Recognition of a SinR family protein by a nanobody

The most distinctive residue of this site is a tryptophan, the first of an adjacent pair on a loop of a SinR family protein. A third tryptophan lies near the end of a neighbouring helix, and lysines and glutamates are scattered around them. The site therefore offers a binder aromatic surface and charge side by side.

Target, SinR family protein: MNTILIGYDLNKKGQNYETLISEIKKLGTWWHCLDSTWLIKSNATPVSILEKLKQFIDSNDELFITQIYNNSAWIGFNKECSDWLRQNL

The binder was a nanobody, a single antibody domain that makes contact mainly through three loops, CDR1, CDR2 and CDR3. Residues are numbered sequentially along each chain, not by an antibody scheme.

Starting nanobody: QVQLVESGGGLVQAGGSLRLSCAASGFTFSDDAMHWYRQAPGKEREWVAAINSSGSRTHYADSVKGRFTISRDNAKNTVYLQMNSLKPEDTAVYYCNVVVDINKFEAGDYWGQGTQVTVSA

A model of the two together, with the target as the first chain:
Amino acid sequence: MNTILIGYDLNKKGQNYETLISEIKKLGTWWHCLDSTWLIKSNATPVSILEKLKQFIDSNDELFITQIYNNSAWIGFNKECSDWLRQNL
Amino acid sequence: QVQLVESGGGLVQAGGSLRLSCAASGFTFSDDAMHWYRQAPGKEREWVAAINSSGSRTHYADSVKGRFTISRDNAKNTVYLQMNSLKPEDTAVYYCNVVVDINKFEAGDYWGQGTQVTVSA
């Protein structure tokens, strides 16, 4: 099970990205303690994830997907968010 | 317990129309986006349409754009799929689908039993 980072910049103002969010949540257990960044536990490849998610964004939106490995650092998260990172990174 | 029950499928001639319904219970329907998928014999399940919780934003697969319309009635806990200008390649079992949070880090992915749509030439 790999750790996948999904980052986006959604350029429409408003809160109508629920369909994108529902598809991200289907990928696996997830961490969403940053506004525009998700970490997902999944065996799916970044390319296959992009092909699925691009159907739920507009031409002005940006989406970045990469596998990440350990050697991480963080600051400022609450206990729940930090514990997830310690356990899964 | 989350339940999704589709209805409205049937046999129709090409060029005809059908309206599918999906009755939802066991979660706060007005909080969640809803999806329609379909699966033709011998093929993988494919996404068809999506609608956000308020109904203000919709998305469609290219194969159905301009022919299908997704809508919802939050007072009746029901999502709809209006299918116009039907083609034989639209023949499939149609499923509604919702993702509902279980906890802060995971969600359940729930599916109905499906309703058969058959489009004859």

Both the structures and the binding outcomes described here were computed from models of the two proteins together; none was measured.

In the starting model, Phe105 of the binder's CDR3 paired backbone to backbone with the target's Trp30 and lay against Trp31, Glu80 and Trp84. Around it, the binder's Asp101 formed a salt bridge with the target's Lys25, and Lys104 formed one with Glu80. CDR1 and CDR2 covered the target's helix around Glu18 and Thr19. This design was the first template. Each variant carried two swaps and was compared with the best design so far.

Swap in Ser53Leu and Phe105Gln, and the binder was predicted to end up far weaker than the template. Ser53, in CDR2, had hydrogen-bonded to the target's Glu18 through both backbone and side chain, while Phe105 packed among the tryptophans. The variant gave no reliable modelled placement, so its new contacts are unknown. Glutamine is polar and has no aromatic ring, which may have suited the tryptophans poorly, but the two swaps were not separated. The template was kept.

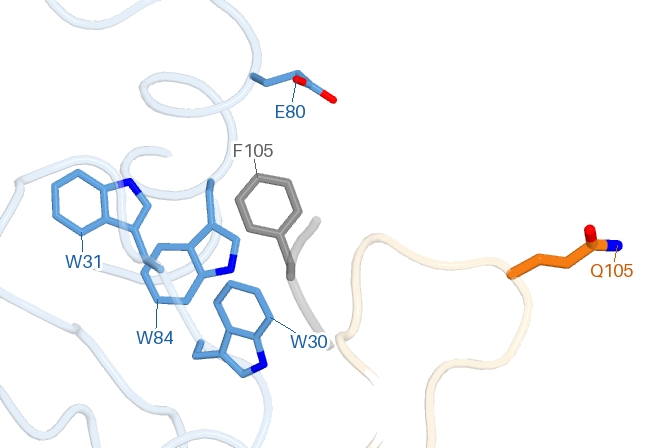
Phe105Gln laid onto the earlier design's pose, with the old side chain gray, the new one orange, and the target's Trp30, Trp31, Glu80 and Trp84 blue. Each close-up shows one of several predicted models, with close polar atoms joined by dashes; the discussion ignores those that don't recur across predictions.

Asn52Gly and Lys104Asn together left the binder's predicted hold on the target about as it was. Asn52, in CDR2, had packed on the target's Glu18, and Gly52 made only slight contact with Glu18 and Thr19. In CDR3, Lys104 gave up its salt bridge with Glu80, but Asn104 hydrogen-bonded to Glu80 and, through its backbone, to Trp30. Those polar contacts may have made up for the lost charge. With no gain predicted, the template stayed unchanged.

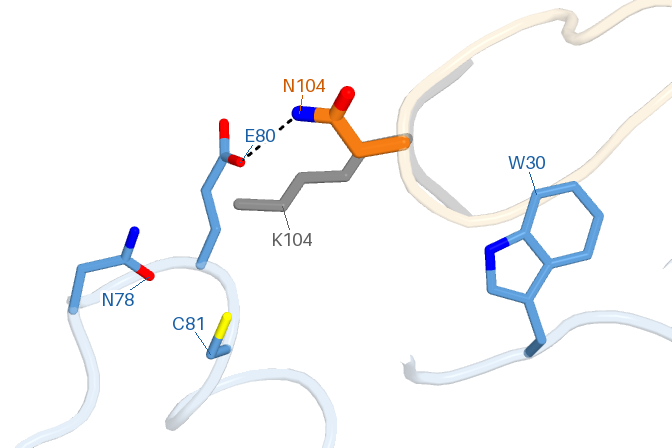
Lys104Asn, with the target's Trp30, Asn78, Glu80 and Cys81.

Predicted affinity for the variant with Asp101Gly and Phe105Leu went down, and by a large margin. Both positions are in CDR3. Asp101 had formed the salt bridge with the target's Lys25, and Phe105 had filled the space beside the tryptophans. No dependable arrangement emerged from the modelling. Glycine has no side chain with which to answer the lysine's charge, a likely cost, though leucine's share of the loss cannot be told apart. The template again stood.

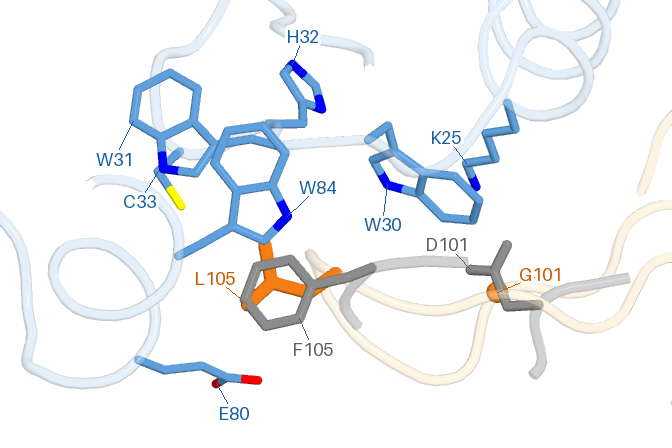
Phe105Leu and Asp101Gly, with the target's Lys25, Trp30, Trp31, His32, Cys33, Glu80 and Trp84.

With Arg57Met and Asp109Glu, the variant's predicted grip on the target was far looser than before. Arg57, in CDR2, had reached the backbone of the target's Asn16 and formed a salt bridge with Asp58. Asp109, near the end of CDR3, had packed on Lys26. Methionine cannot carry the arginine's charge, whereas glutamate keeps the aspartate's charge on a longer side chain. The model did not settle, so which change did the harm is open. The template was retained.

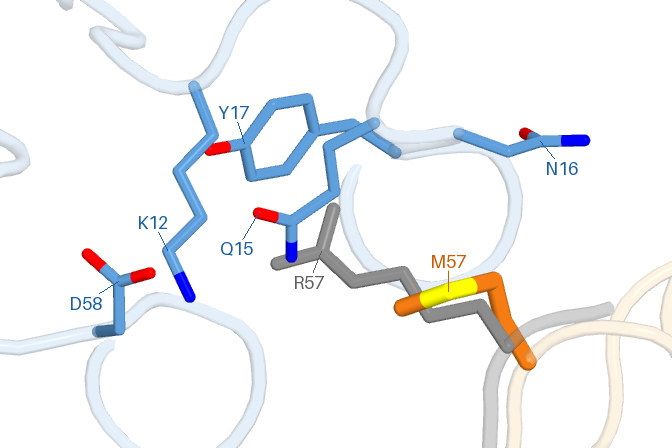
Arg57Met, with the target's Lys12, Gln15, Asn16, Tyr17 and Asp58.

Binding to the target under Asn52Arg and Glu106Asp was predicted to be badly impaired. Asn52 had rested on the target's Glu18, and Glu106, in CDR3, on Thr29. An arginine near a glutamate might have been expected to help, and aspartate keeps the charge of glutamate on a shorter side chain. Neither fact accounts for the result, and the uncertain model offers no contacts that would. The template did not change.

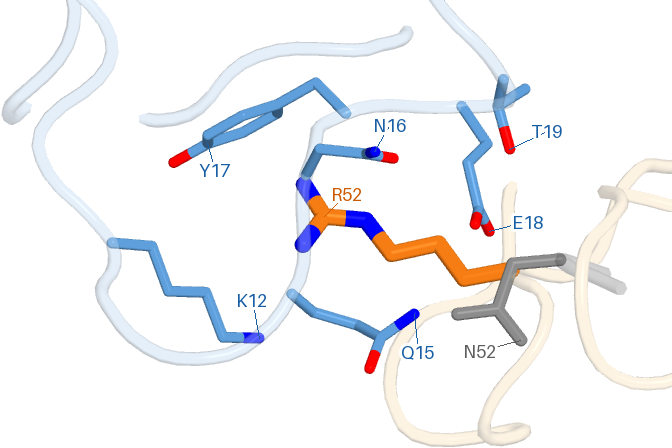
Asn52Arg, with the target's Lys12, Gln15, Asn16, Tyr17, Glu18 and Thr19.

Swap in Ser53Asn and Phe105Leu, and the binder was predicted to end up much the weaker of the two designs. Asparagine at 53 could still, in principle, hydrogen-bond to the target's Glu18 as the serine had. Leucine at 105 is greasy but not aromatic, so the lost ring beside the tryptophans is a plausible cause. The model was too unsure to test this, and the swaps came as a pair. The template carried on.

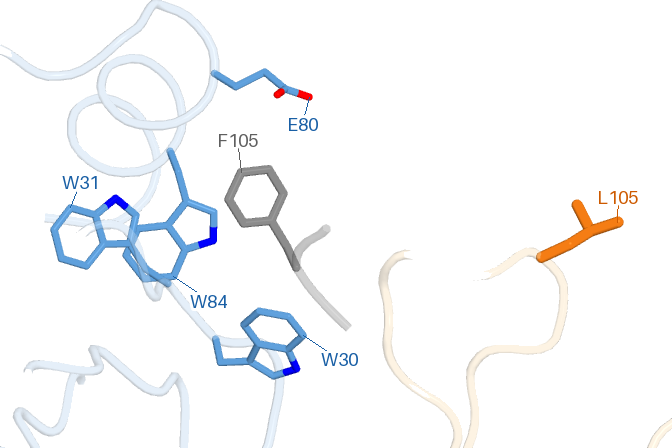
Phe105Leu laid onto the earlier design's pose, with the target's Trp30, Trp31, Glu80 and Trp84.

Ala33Val and Ala107Ser left the binder's predicted hold on the target tighter than the template's. Val33, in CDR1, kept the alanine's packing on the target's Glu18 and Thr19 and added Ser22. In CDR3, Ala107 had made only slight contact with Lys25 and Trp30, whereas Ser107 hydrogen-bonded to Trp30. The binder's His59 lost its hydrogen bond to Thr19. A larger greasy side chain and a new hydroxyl may both have helped, but neither was tried alone. This variant became the template.

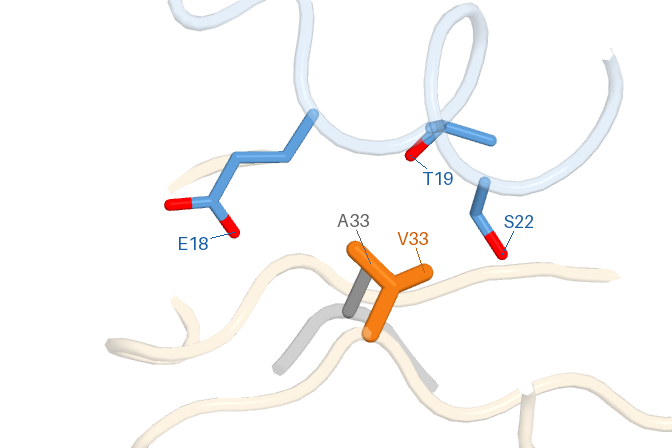
Ala33Val, with the target's Glu18, Thr19 and Ser22.

Predicted affinity for the variant with Asn52Ser and Ser107Pro went down. Asn52, which in the new template packed on the target's Asn16 and Glu18, gave way to a serine that only grazed that surface. Pro107 packed on Gly28 and Trp30 but, having no hydroxyl, could not keep the serine's hydrogen bond to Trp30. Tyr37, in the framework, also lost its hydrogen bonds to Glu23 and Lys26, while His59 gained two elsewhere. The losses seem to have outweighed the gains. The template was left in place.

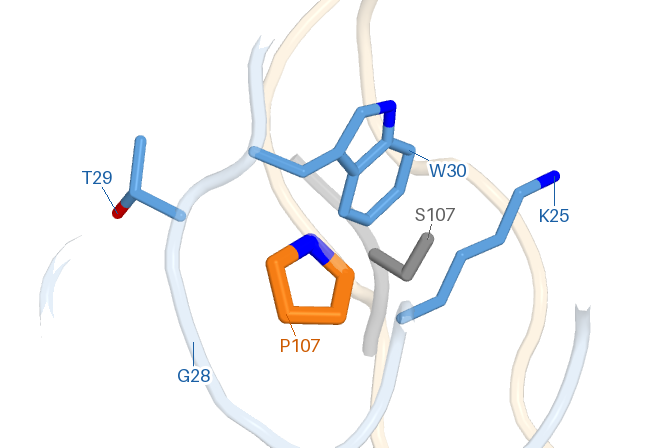
Ser107Pro, with the target's Lys25, Gly28, Thr29 and Trp30.

With Asn52Pro and Asp101Arg, the variant's predicted grip on the target was looser than before. Pro52 still packed on the target's Glu18 but lost contact with Asn16. Asp101 had formed a salt bridge with Lys25 and packed on Trp30; Arg101 only brushed Trp30. Putting a positive charge where a negative one had faced a lysine is the likelier source of the loss, although proline may have contributed. The template remained as it was.

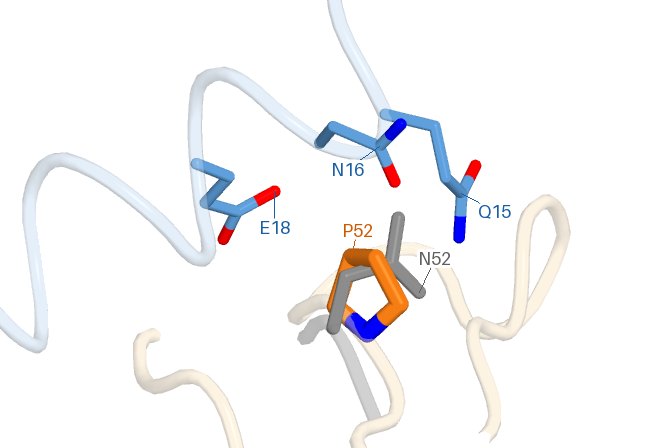
Asn52Pro, with the target's Gln15, Asn16 and Glu18.

Binding to the target under Arg57Ser and Lys104Arg was predicted to be improved. Arg57 had by now been packing on the target's Gln15 and Asn16, and Ser57 held no lasting contact. Lys104 had formed the salt bridge with Glu80; Arg104 kept the positive charge but, in this model, touched Glu80, Trp30 and their neighbours only lightly. His35, in CDR1, moved from a hydrogen bond with Glu23 to packing on Thr19, and Val33 kept less contact. These changes do not explain the gain. The variant became the template.

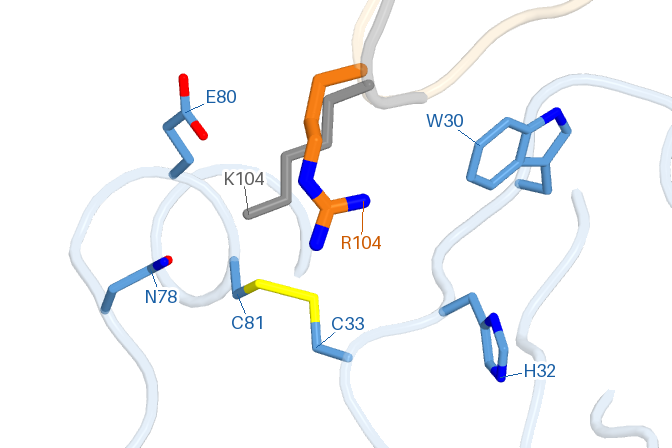
Lys104Arg, with the target's Trp30, His32, Cys33, Asn78, Glu80 and Cys81.

Swap in Phe105Thr and Asp109Ala, and the binder was predicted to end up far weaker. Here the model did settle. Thr105 kept the backbone pairing with the target's Trp30 and added a backbone hydrogen bond to Thr29, but of the side-chain packing only that on Trp84 survived. Ala109 lost the salt bridge that Asp109 had formed with Lys26. A small side chain at one position and a missing charge at the other could each have cost binding. The template was not replaced.

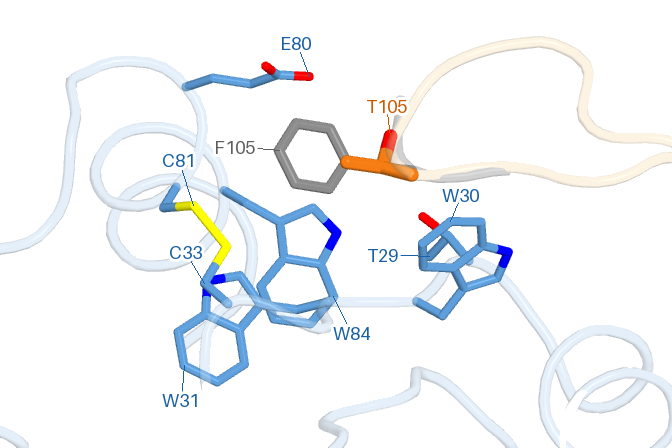
Phe105Thr, with the target's Thr29, Trp30, Trp31, Cys33, Glu80, Cys81 and Trp84.

Asn97Thr and Phe105Met left the binder's predicted hold on the target far looser than the template's. Asn97, in CDR3, had hydrogen-bonded to the target's Lys26, and Phe105 had packed on all three tryptophans. Methionine is greasy but lacks an aromatic ring, which may be what those tryptophans missed. The modelling found no trustworthy position for the variant, and the effect of threonine at 97 cannot be isolated. The template was kept.

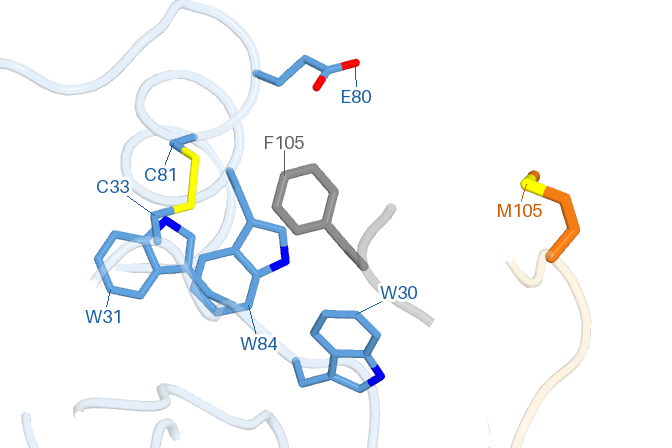
Phe105Met laid onto the earlier design's pose, with the target's Trp30, Trp31, Cys33, Glu80, Cys81 and Trp84.

Predicted affinity for the variant with Arg104His and Phe105Asp went down sharply. Arg104 had lain lightly over the target's Glu80 and the neighbouring loop, beside the packed ring of Phe105. Aspartate replaced that ring with a negative charge, which would be poorly placed among tryptophans and near the like-charged Glu80. Histidine may have added to the harm, and the pose was too uncertain to show. The template stayed.

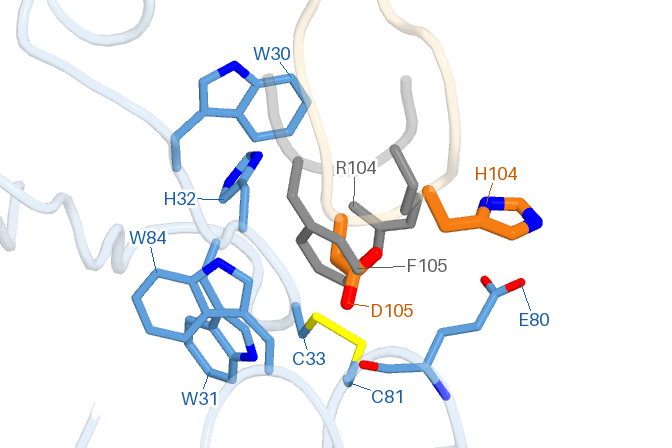
Phe105Asp and Arg104His, with the target's Trp30, Trp31, His32, Cys33, Glu80, Cys81 and Trp84.

With Val33Ile and Phe105Leu, the variant's predicted grip on the target was far looser than before. Val33 had packed on the target's Glu18, and isoleucine is only slightly larger and equally greasy. Leucine at 105 once more took away the aromatic ring, the more probable reason, though not a proven one, since no firm model was obtained. The template was unaltered.

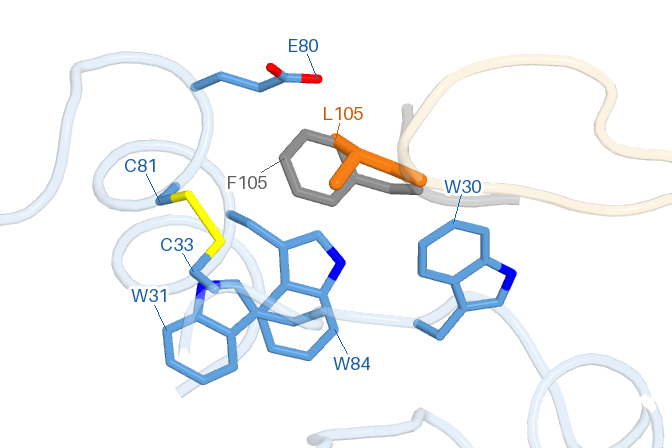
Phe105Leu, with the target's Trp30, Trp31, Cys33, Glu80, Cys81 and Trp84.

Binding to the target under Ser53Arg and Glu106Ser was predicted to be improved. In this template Ser53 no longer held any lasting contact, and Arg53 made none either. Ser106 touched the target's Thr29 and Trp30 only lightly, where Glu106 had packed on Thr29. Elsewhere, His35 gained a hydrogen bond to Thr19. That is a modest change, and the contacts at the two swapped positions do not account for the gain. The variant became the template.

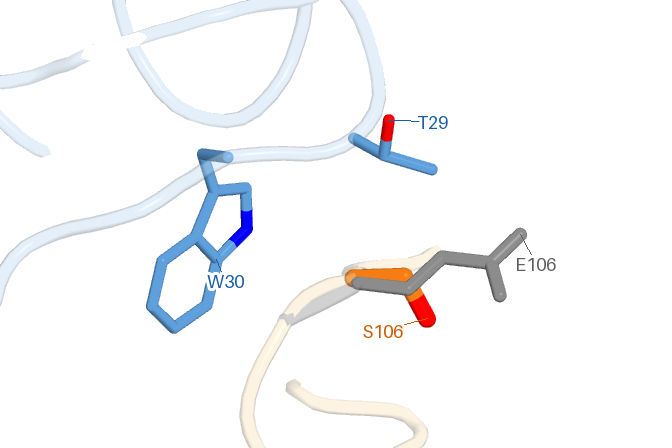
Glu106Ser, with the target's Thr29 and Trp30.

Swap in Phe105Ile and Asp109Tyr, and the binder was predicted to end up far weaker than the template. Phe105 had kept its place among the tryptophans, and Asp109 its salt bridge with the target's Lys26. Isoleucine has no aromatic ring and tyrosine no negative charge, so either swap could have hurt. No secure pose was found to separate them. The template held.

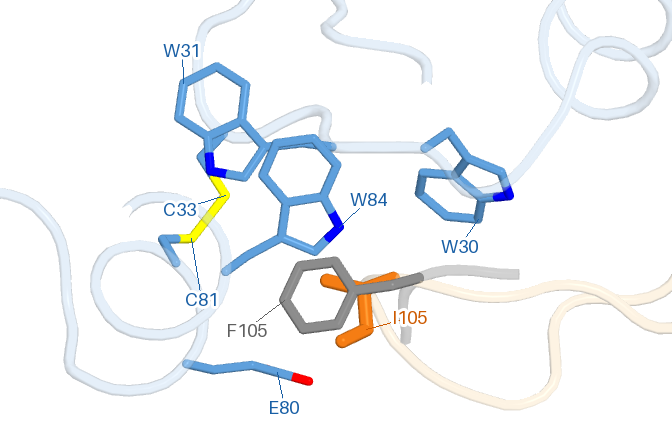
Phe105Ile, with the target's Trp30, Trp31, Cys33, Glu80, Cys81 and Trp84.

The best design overall was therefore the variant that brought in Ser53Arg and Glu106Ser on top of Ala33Val, Ala107Ser, Arg57Ser and Lys104Arg. It was predicted to bind far more strongly than the starting nanobody, and its modelled interface was a confident one. In it, Arg104 formed a salt bridge with the target's Glu80.

Final nanobody: QVQLVESGGGLVQAGGSLRLSCAASGFTFSDDVMHWYRQAPGKEREWVAAINRSGSSTHYADSVKGRFTISRDNAKNTVYLQMNSLKPEDTAVYYCNVVVDINRFSSGDYWGQGTQVTVSA

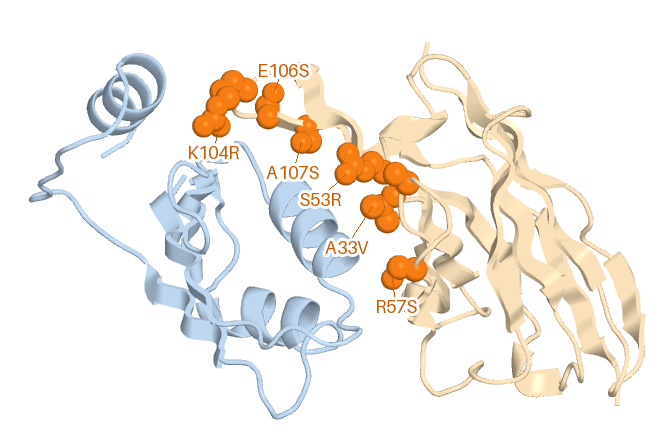
The whole final complex, with the target pale blue, the binder pale orange, and the side chains that differ from the start shown as orange spheres.

The predictions favor a binder that offers this target an aromatic ring at CDR3 position 105, against Trp30, Trp31 and Trp84. Every replacement tried there, whether greasy, polar or charged, came with a large predicted loss. Each had a partner swap, but the partners varied, which makes phenylalanine the safest choice. Negative charge appears to suit positions 101 and 109, facing Lys25 and Lys26, although no swap there was tested alone and glutamate at 109 also came with a loss. At 104, opposite Glu80, lysine and arginine both served and asparagine was tolerated in its pairing; histidine was seen only beside a damaging change at 105. A small greasy residue at 33 and a serine at 107 are favored as a pair, and proline at 107 is better avoided. Position 52 gained nothing from any swap, with glycine the mildest. Positions 53, 57 and 106 accepted arginine, serine and serine in improved designs, for reasons the contacts leave unclear. Above all, the predictions advise against giving up the ring at 105 or placing positive charge at 101.